# Replacements in a helical minibinder against an Acinetobacter Csu type fimbrial protein

The starting design was a 67-residue minibinder that laid two helices across strands and loops of its target, a Csu type fimbrial protein from Acinetobacter. All structures and binding outcomes described here were computed rather than measured.

Target sequence: MKTSNAKFFNKLAFVATVALVTGTGISAQAAGTQSATMSLSTQVVANCTISADTLTVSGYDPIVAHKTAHFDQKSNVNVTCTNGSPVTITLNDGQNDGRQLKFGNDKYLDYELYSNDTRTAVWGNTDLTGVETTGTGLAQEFPVYMRVPAGQNVPAGTYTDVVTAVVTF

Starting design: MTAREKIREIRKETLKALEEYKRKMKELKGKDDKKMEELAKEYFKKFEEYWKETMELLEEKNEEDAQ

The predicted pose of the binder on its target:
């Protein structure tokens, strides 16, 4: 006695889907496999984020400590850019008509920002004077090397500037 | 021109020289390492000269600011 009765009863128990249970009886196809391909596509957009660490000048002493020795400091610019994207990071000239820290209306302390630790490559505001890199999809740090030249005879005070870092992709 | 204004002009010249240096270095990369080294020495000398001039102008600025 083969299983025909059990299969017939199950088919009748669910008539609504049932035309479906008998589908195997209609197939003329031998046991085998059939396949098709589906082409999928999407667009990944290039994008970046950027932040800059605060750079604080504290203790510039043009009379003793920095009479003949430069005041050198270091900070970072941080970017996260789409993996494989070529990018350029630029620093603007600040808000005081060039790289100058300002106190009050008319007091200026010259400084410069460099992309290298020997402070020979000014980090500028053009594609060629900026820092070029390739995005990794992960956070990348780029050191900013600051110098306040020695021997600037300026009044005591708090000297400030604001430099904008721009990532171009 | 004041010393401050002269310092700004030297900075503009320094940035122009740096841009020209980087443009030339990009053209030479992978083609002529000896020429790249010579170019680096030439422009390093220019940057040292600009630096020296800037330091002299900072002393002049000190004298102007003291008046």
């Amino acid at each position: 006695m083969k299983t025909s009765n059990a299969k017939f009863f199950n088919k009748l128990a669910f008539v609504a889907t049932v035309a479906l249970v008998t589908g195997t009886g209609i197939s003329a196809q031998a046991a085998g496999t059939q396949s098709a391909t589906m082409s999928l596509s999407t667009q990944v957009v290039a994008n970046c984020t950027i932040s800059a660490d605060t750079l604080t000048v504290s203790g510039y002493d043009p009379i003793v400590a920095h009479k003949t020795a430069h005041f050198d400091q270091k900070s970072n610019v941080n970017v996260t850019c789409t993996n494989g994207s070529p990018v350029t990071i630029t620093l603007n000239d600040g808000q005081n008509d060039g790289r100058q820290l300002k106190f009050g209306n008319d007091k200026y302390l010259d400084y410069e920002l460099y992309s290298n630790d020997t402070r020979t490559a000014v980090w500028g505001n053009t594609d060629l004077t900026g820092v070029e890199t390739t995005g990794t999809g992960l956070a990348q740090e780029f050191p900013v090397y600051m110098r306040v030249p020695a021997g600037q005879n300026v009044p005591a005070g708090t000297y400030t500037d604001v430099v904008t870092a721009v990532v171009t992709f | 021109m004041t010393a401050r204004e002269k310092i700004r002009e030297i900075r503009k010249e320094t940035l122009k020289a740096l841009e020209e240096y980087k443009r030339k270095m990009k053209e030479l990369k992978g083609k002529d390492d000896k020429k790249m080294e010579e170019l680096a020495k030439e422009y390093f000398k220019k940057f040292e000269e600009y630096w020296k001039e800037t330091m002299e102008l900072l002393e002049e600025k000190n004298e102007e600011d003291a008046q």

On binder helix 1, Arg4, Arg8 and Arg11 faced a polar patch around target Asp93, Asp97, Gln100 and Glu112. Further along, binder Leu15 and Leu18 rested on target Val122, and the following turns lay against target Leu128. Helix 2 set binder Trp51, Met55, Leu58 and Asn62 along a surface that included target His70, Pro149 and Gln152.

## N62K

Predicted affinity was far lower with N62K than for the starting design. Binder Asn62 had hydrogen bonded to the backbone of target Gly151 and Asn153, an arrangement that probably suits a short amide better than a long, flexible amine. The lysine design could not be placed reliably on the target.

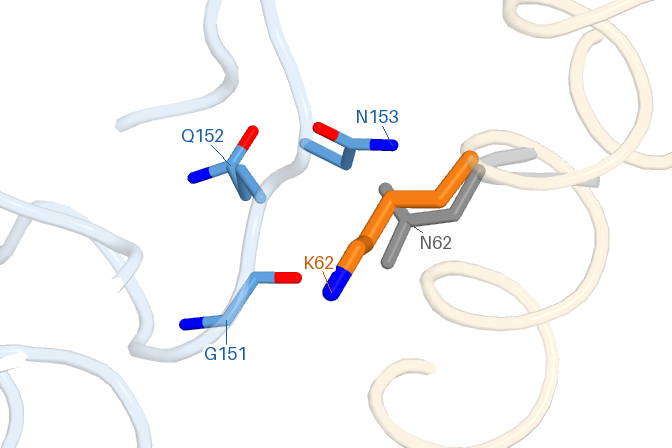
N62K laid onto the earlier pose beside target Gly151, Gln152 and Asn153, with the old side chain gray, the new one orange and target residues blue. The close-ups each come from a single predicted structure, whose polar contacts are dashed; only those that persist from model to model count as bonds in the text.

## R11K

The replacement R11K was predicted to be very harmful. Binder Arg11 had formed salt bridges with target Asp93 and Glu112, despite lying against the like charge of target Arg99. Lysine kept the charge but gave no dependable pose, suggesting that the reach and breadth of the guanidinium group mattered.

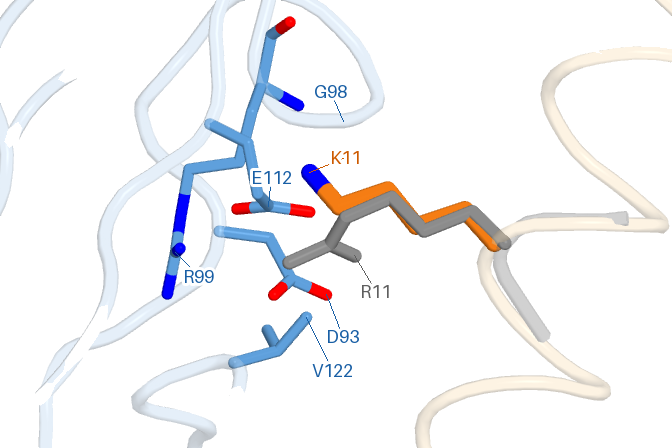
R11K laid onto the earlier pose, near target Asp93, Arg99 and Glu112.

## R4W

With R4W, the modelled interface deteriorated sharply. Binder Arg4 had hydrogen bonded to target Gln100 while lying against target Tyr108. A rigid indole may be unable to do both, although the new pose was too uncertain to tell.

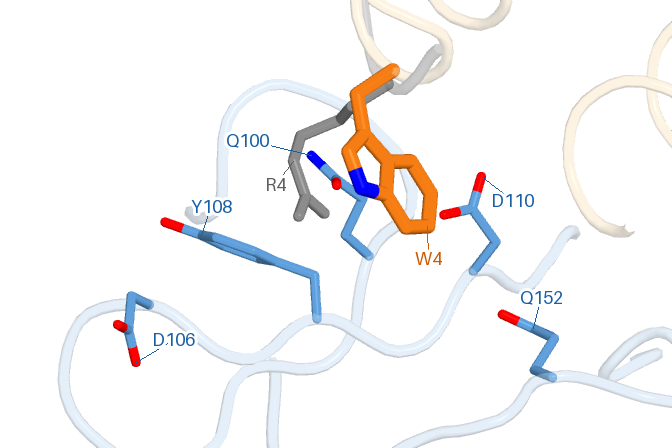
R4W laid onto the earlier pose, near target Gln100, Tyr108 and Asp110.

## L18V

L18V lowered predicted affinity. Binder Leu18 had nestled against target Val122 and Thr129, whereas the valine design found no convincing placement. Valine is shorter and less comfortable in a helix, and either property could have contributed. The starting design remained the parent sequence.

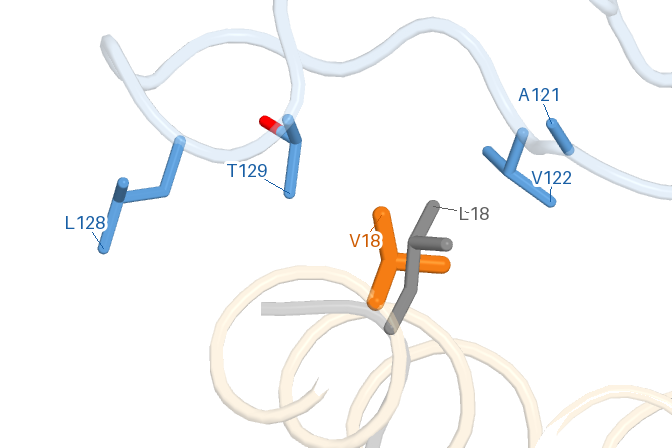
L18V beside target Ala121, Val122, Leu128 and Thr129.

## M55F

With M55F, the modelled interface improved greatly. Binder Met55 had rested against target His70, while Phe55 only grazed target Ala150, so the local contacts did not explain the gain.

Elsewhere, binder Tyr43 gained a hydrogen bond to the backbone of target Thr120, and binder Phe44 and Phe47 settled against target Thr120 and Tyr114, respectively. Binder Lys22 lost its hydrogen bond to the target Leu128 backbone. Better seating of helix 2 may have outweighed that loss, and this design became the parent sequence.

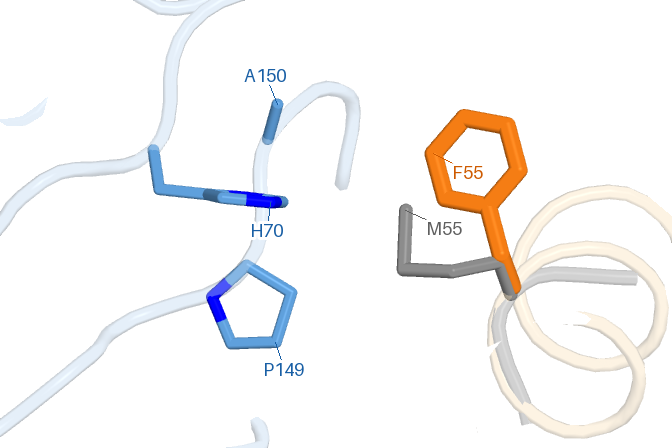
M55F beside target His70, Pro149 and Ala150.

## T54R and L58I

Together, T54R and L58I were predicted to be beneficial. Binder Thr54 had made no lasting contact, but Arg54 reached target Asp110 and formed a salt bridge. Binder Ile58 kept the leucine's packing against target Pro149 and Gln152 while giving up its contact with Asp110.

That carboxylate thus exchanged a hydrophobic neighbour for a complementary charge, a plausible source of the gain, though neither replacement was tested alone. Both were carried into the parent sequence.

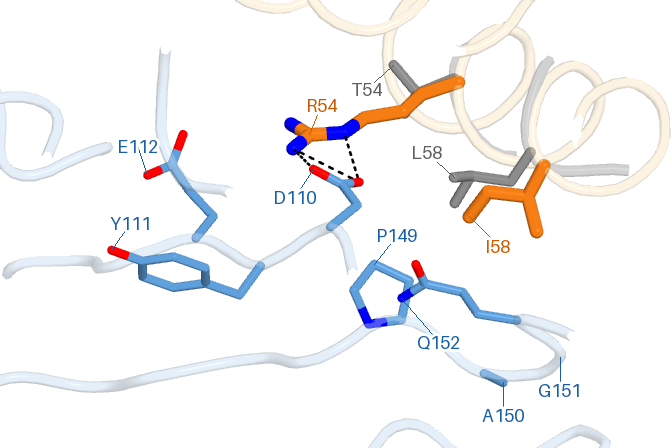
T54R and L58I with target Asp110, Glu112, Pro149 and Gln152.

## K61A

K61A was predicted to be harmful. Binder Lys61 had donated a hydrogen bond to the backbone of target Tyr108, which an alanine side chain cannot do, and Ala61 made no persistent contact. Binder Arg4 also lost its packing against target Gln100, so the lysine may have steadied this edge of the interface.

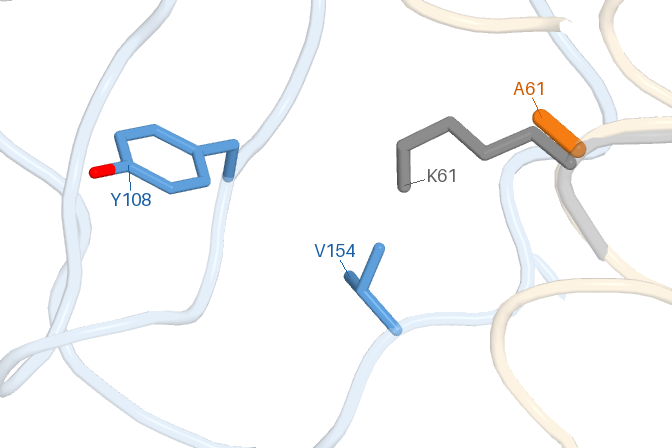
K61A near target Tyr108 and Val154.

## D65E

Predicted affinity was essentially unchanged by D65E. Binder Asp65 had only brushed target Asn153, and the longer Glu65 found no regular partner, so there was apparently little here to lose. The parent sequence kept its aspartate.

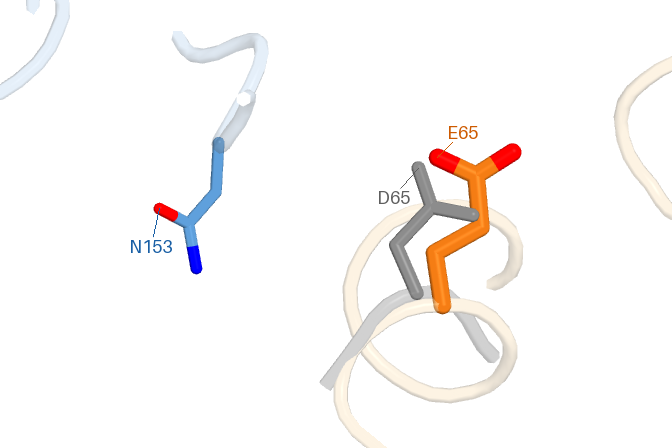
D65E near target Asn153.

## E19D

The E19D design had much lower predicted affinity than the parent sequence. Binder Glu19 had hydrogen bonded to target Thr126 and leaned on target Leu128. Asp19 kept the packing but lost the hydrogen bond, presumably because it was a methylene too short. On the other helix, binder Trp51 lost contact with target Arg147.

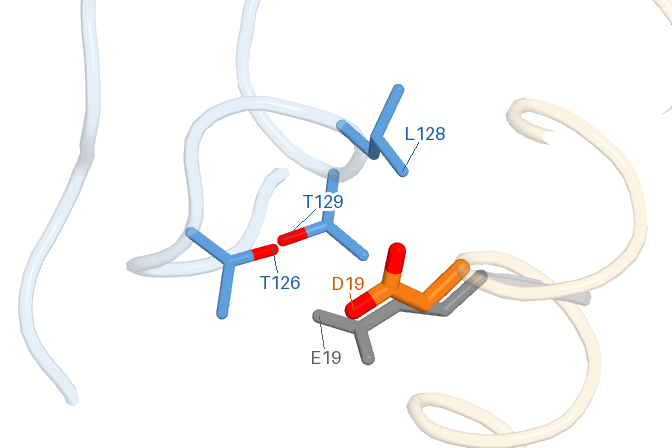
E19D beside target Thr126, Leu128 and Thr129.

## W51Y

W51Y was predicted to be strongly deleterious. Binder Trp51 had lain against target Arg147 and Pro149. Tyr51 instead met target Tyr114 and Thr120, hydrogen bonding to the latter's backbone, while binder Tyr43, Phe44 and Phe47 lost their contacts with that same patch.

Binder Lys22 regained its bond to the target Leu128 backbone, but the tyrosine seemed to have displaced its neighbours and abandoned the surface that the larger indole had covered.

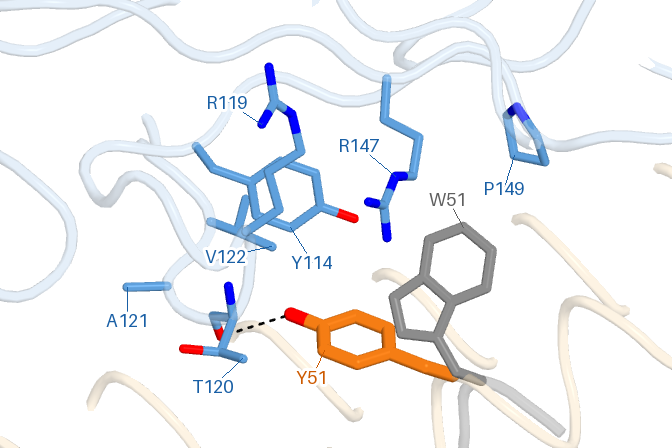
W51Y among target Tyr114, Thr120, Arg147 and Pro149.

## R11Q

The modelled interface deteriorated severely with R11Q, and no trustworthy pose emerged. Glutamine can donate hydrogen bonds, but it cannot replace the salt bridges from binder Arg11 to target Asp93 and Glu112. Taken with the lysine result, this suggested that the site needed arginine's shape as well as its charge.

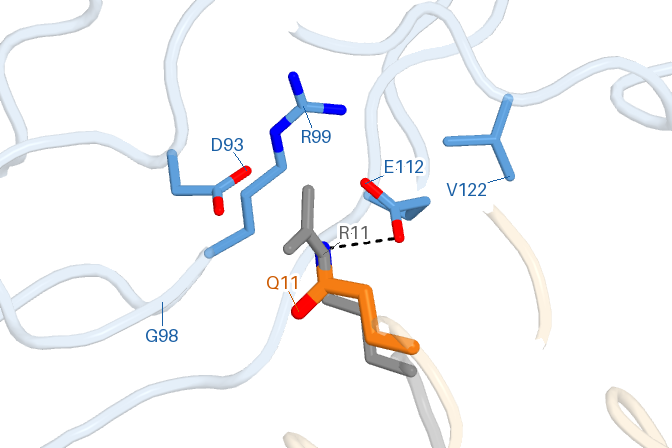
R11Q beside target Asp93, Arg99 and Glu112.

## F55M

F55M, a return to the starting residue, was predicted to be helpful. In the parent sequence, binder Phe55 by now lay against target His70 and Ala150. Met55 contacted target His70 and Pro149, and binder Leu15 gained packing against target Thr129.

The opposite replacement had been favored earlier, before binder Arg54 and Ile58 were present, so the preference probably depended on the neighbours. A flexible methionine may have fitted the altered surroundings better. This design became the parent sequence.

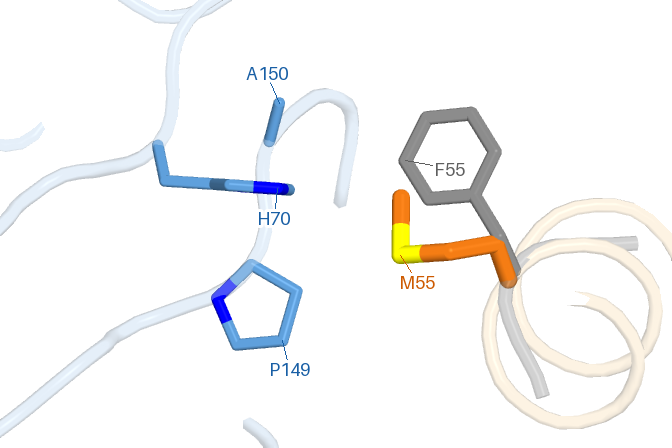
F55M beside target His70, Pro149 and Ala150.

## R4K

Predicted affinity fell steeply with R4K. Binder Arg4 had hydrogen bonded to target Gln100 and packed against both it and target Tyr108, whereas Lys4 merely skimmed them. A regained bond from binder Lys22 to the target Leu128 backbone did not compensate. Since tryptophan had also fared badly, neither charge nor a flat surface alone appeared sufficient.

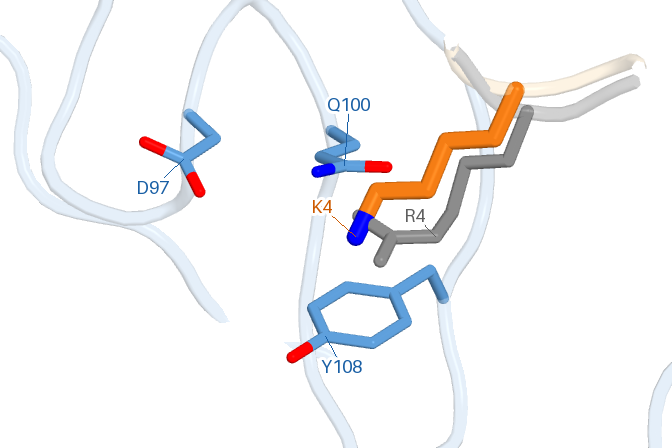
R4K beside target Asp97, Gln100 and Tyr108.

## R54Y

The replacement R54Y was predicted to be highly deleterious. In this parent sequence, binder Arg54 formed salt bridges with target Asp110 and Glu112 and hydrogen bonded to the target Tyr111 backbone. Tyr54 offered a hydrogen bond to Asp110 and packing against it and target Pro149.

Binder Arg8 picked up a salt bridge with target Asp110, but binder Arg4, Arg8 and Arg11 lost packing against target Gln100, Asp97 and Glu112, respectively. A neutral ring was probably a poor substitute for a cation among these carboxylates.

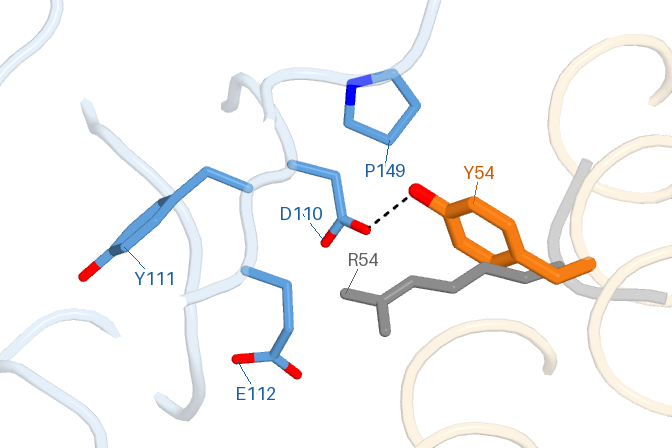
R54Y with target Asp110, Tyr111, Glu112 and Pro149.

## R11Y and K26F

Combining R11Y with K26F gave far lower predicted affinity and left the binder without a reliable pose. The replacements removed the charges that had paired binder Arg11 with target Asp93 and Glu112, and binder Lys26 with target Glu132. Earlier designs suggested that losing Arg11 could have been enough, so the effect of Phe26 remained unknown.

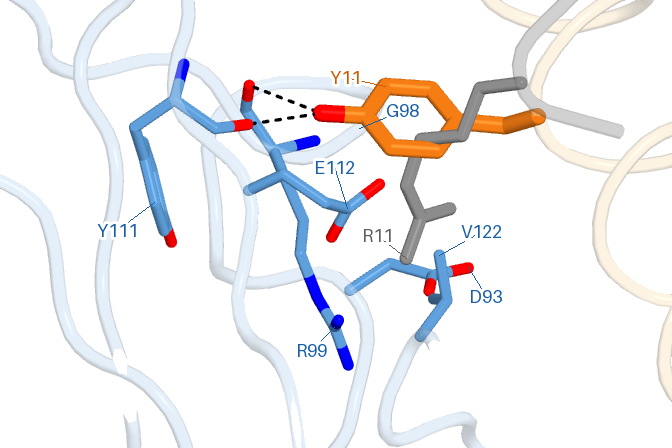
R11Y beside target Asp93, Arg99 and Glu112.

## R8P and I58T

When R8P and I58T were made together, the modelled interface deteriorated greatly and the binder shifted. Binder Pro8 still touched target Asp97 but lacked the arginine's salt bridge and backbone hydrogen bond to it. Binder Ile58 had covered target Pro149 and Gln152, while Thr58 hydrogen bonded to target Gln100 and Asp110 and lay against target Tyr108.

In the new pose, binder Arg4 traded its packing for a hydrogen bond to target Tyr108, binder Ile7 met target Gln100, and binder Arg11 exchanged packing on target Glu112 for Gly98. Proline may have distorted helix 1, and threonine offered less nonpolar surface, but their effects could not be separated.

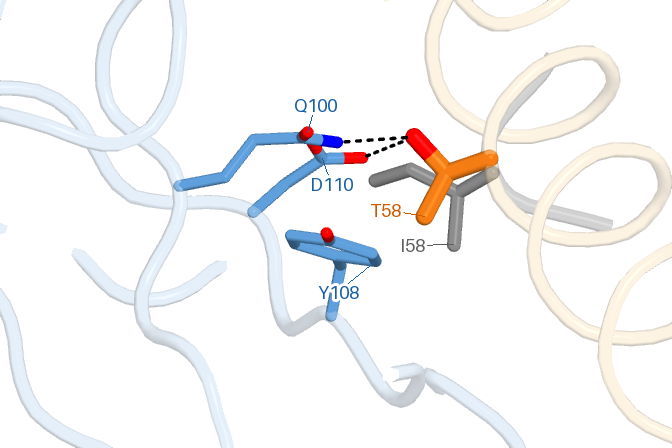
I58T with the old binder laid onto the new pose, near target Gln100, Tyr108 and Asp110.

## R54N

R54N was predicted to be very harmful. Binder Asn54 made no sustained contact where arginine had engaged target Asp110, Tyr111 and Glu112, and binder Arg4 lost packing against target Gln100. Like the tyrosine result, this pointed to a need for a positive charge on a long side chain.

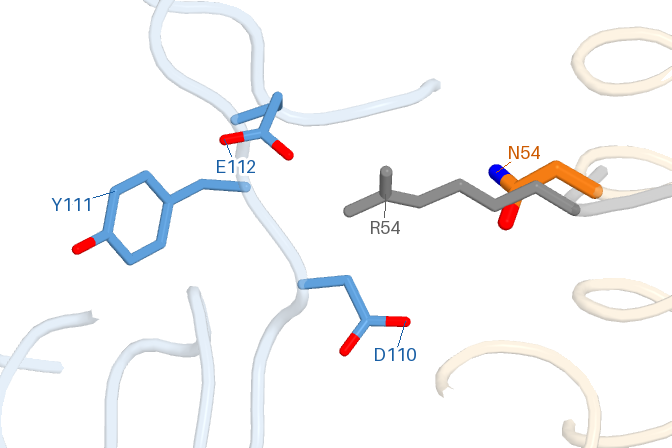
R54N near target Asp110, Tyr111 and Glu112.

## L18I and R23Y

Predicted affinity was much lower for the design carrying L18I and R23Y. Binder Ile18 kept target Val122 and Thr129 but lost the leucine's contact with target Ala121. Binder Tyr23 scarcely reached target Leu128, on which Arg23 had rested.

Poorer packing may explain the result, even though binder Lys22 gained hydrogen bonds to the backbone of target Leu128 and Gly130. A dislike of beta branching at position 18 would also fit L18V, but neither replacement here was isolated.

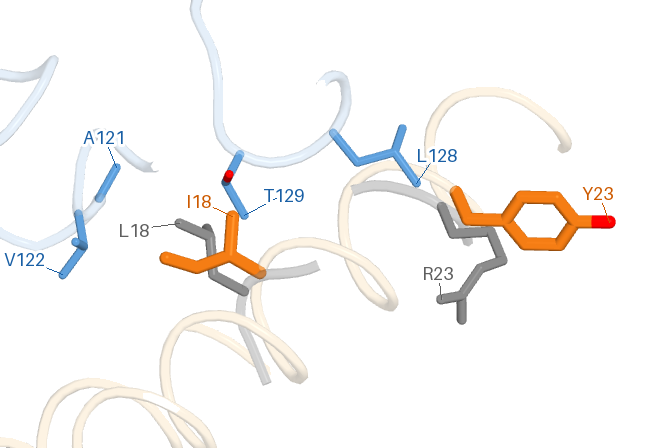
L18I and R23Y with target Ala121, Val122, Leu128 and Thr129.

## R8Q

R8Q was predicted to be neutral. Binder Arg8 had held target Asp97 through a salt bridge and a backbone hydrogen bond. Gln8 instead lay against target Gly98 and hydrogen bonded to the target Arg99 backbone, apparently an even exchange along the same loop. The replacement was not carried forward.

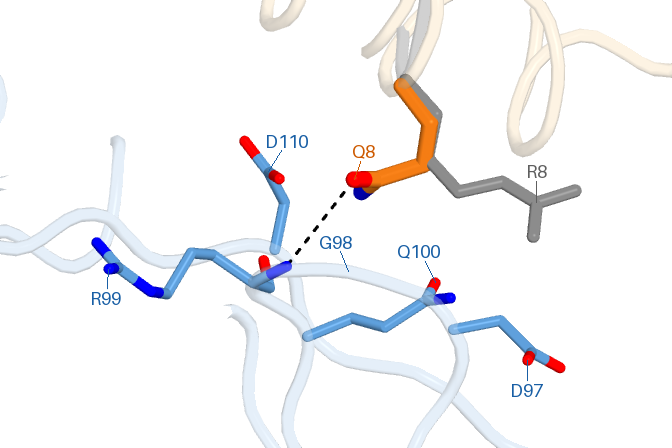
R8Q beside target Asp97, Gly98 and Arg99.

## The final design and what this target wants

The best design overall was the parent sequence established by F55M. It differed from the start only by T54R and L58I, had far higher predicted affinity, and its interface was modelled with confidence.

Final design: MTAREKIREIRKETLKALEEYKRKMKELKGKDDKKMEELAKEYFKKFEEYWKERMELIEEKNEEDAQ

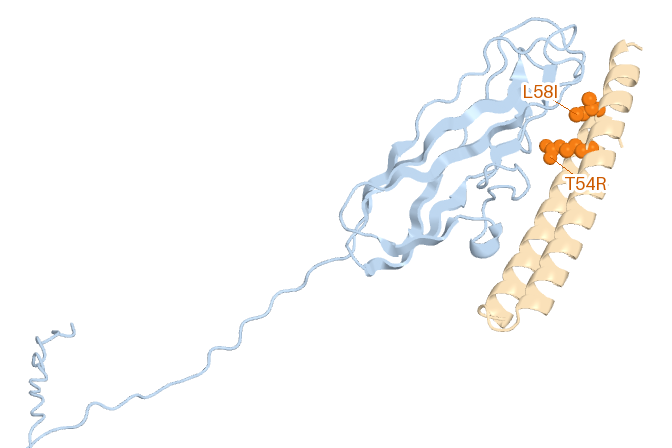
The final complex, with the target pale blue, the binder pale orange, and the T54R and L58I side chains as orange spheres.

The predictions favored arginine at binder positions 11 and 54, facing the acidic patch of target Asp93, Asp110 and Glu112, and at position 4, against target Gln100 and Tyr108. Polar contacts of suitable reach also appeared important: binder Glu19 to target Thr126, binder Lys61 to the target Tyr108 backbone, and binder Asn62 to the backbone of target Gly151 and Asn153.

For packing, they favored binder Leu18 on target Val122 and Thr129, and binder Trp51 on target Arg147 and Pro149, leaving target Tyr114 and Thr120 to binder Tyr43, Phe44 and Phe47. Binder Ile58 suited the surface at target Pro149 alongside Arg54, and in that setting methionine was preferred at position 55. Binder position 8 tolerated glutamine, and position 65 glutamate.

The predictions argued against removing the charges facing the acidic patch, shortening side chains that reached a partner and, less certainly, putting proline in helix 1. Even conservative replacements, such as lysine for binder Arg4 or Arg11, aspartate for Glu19 and tyrosine for Trp51, carried large predicted costs.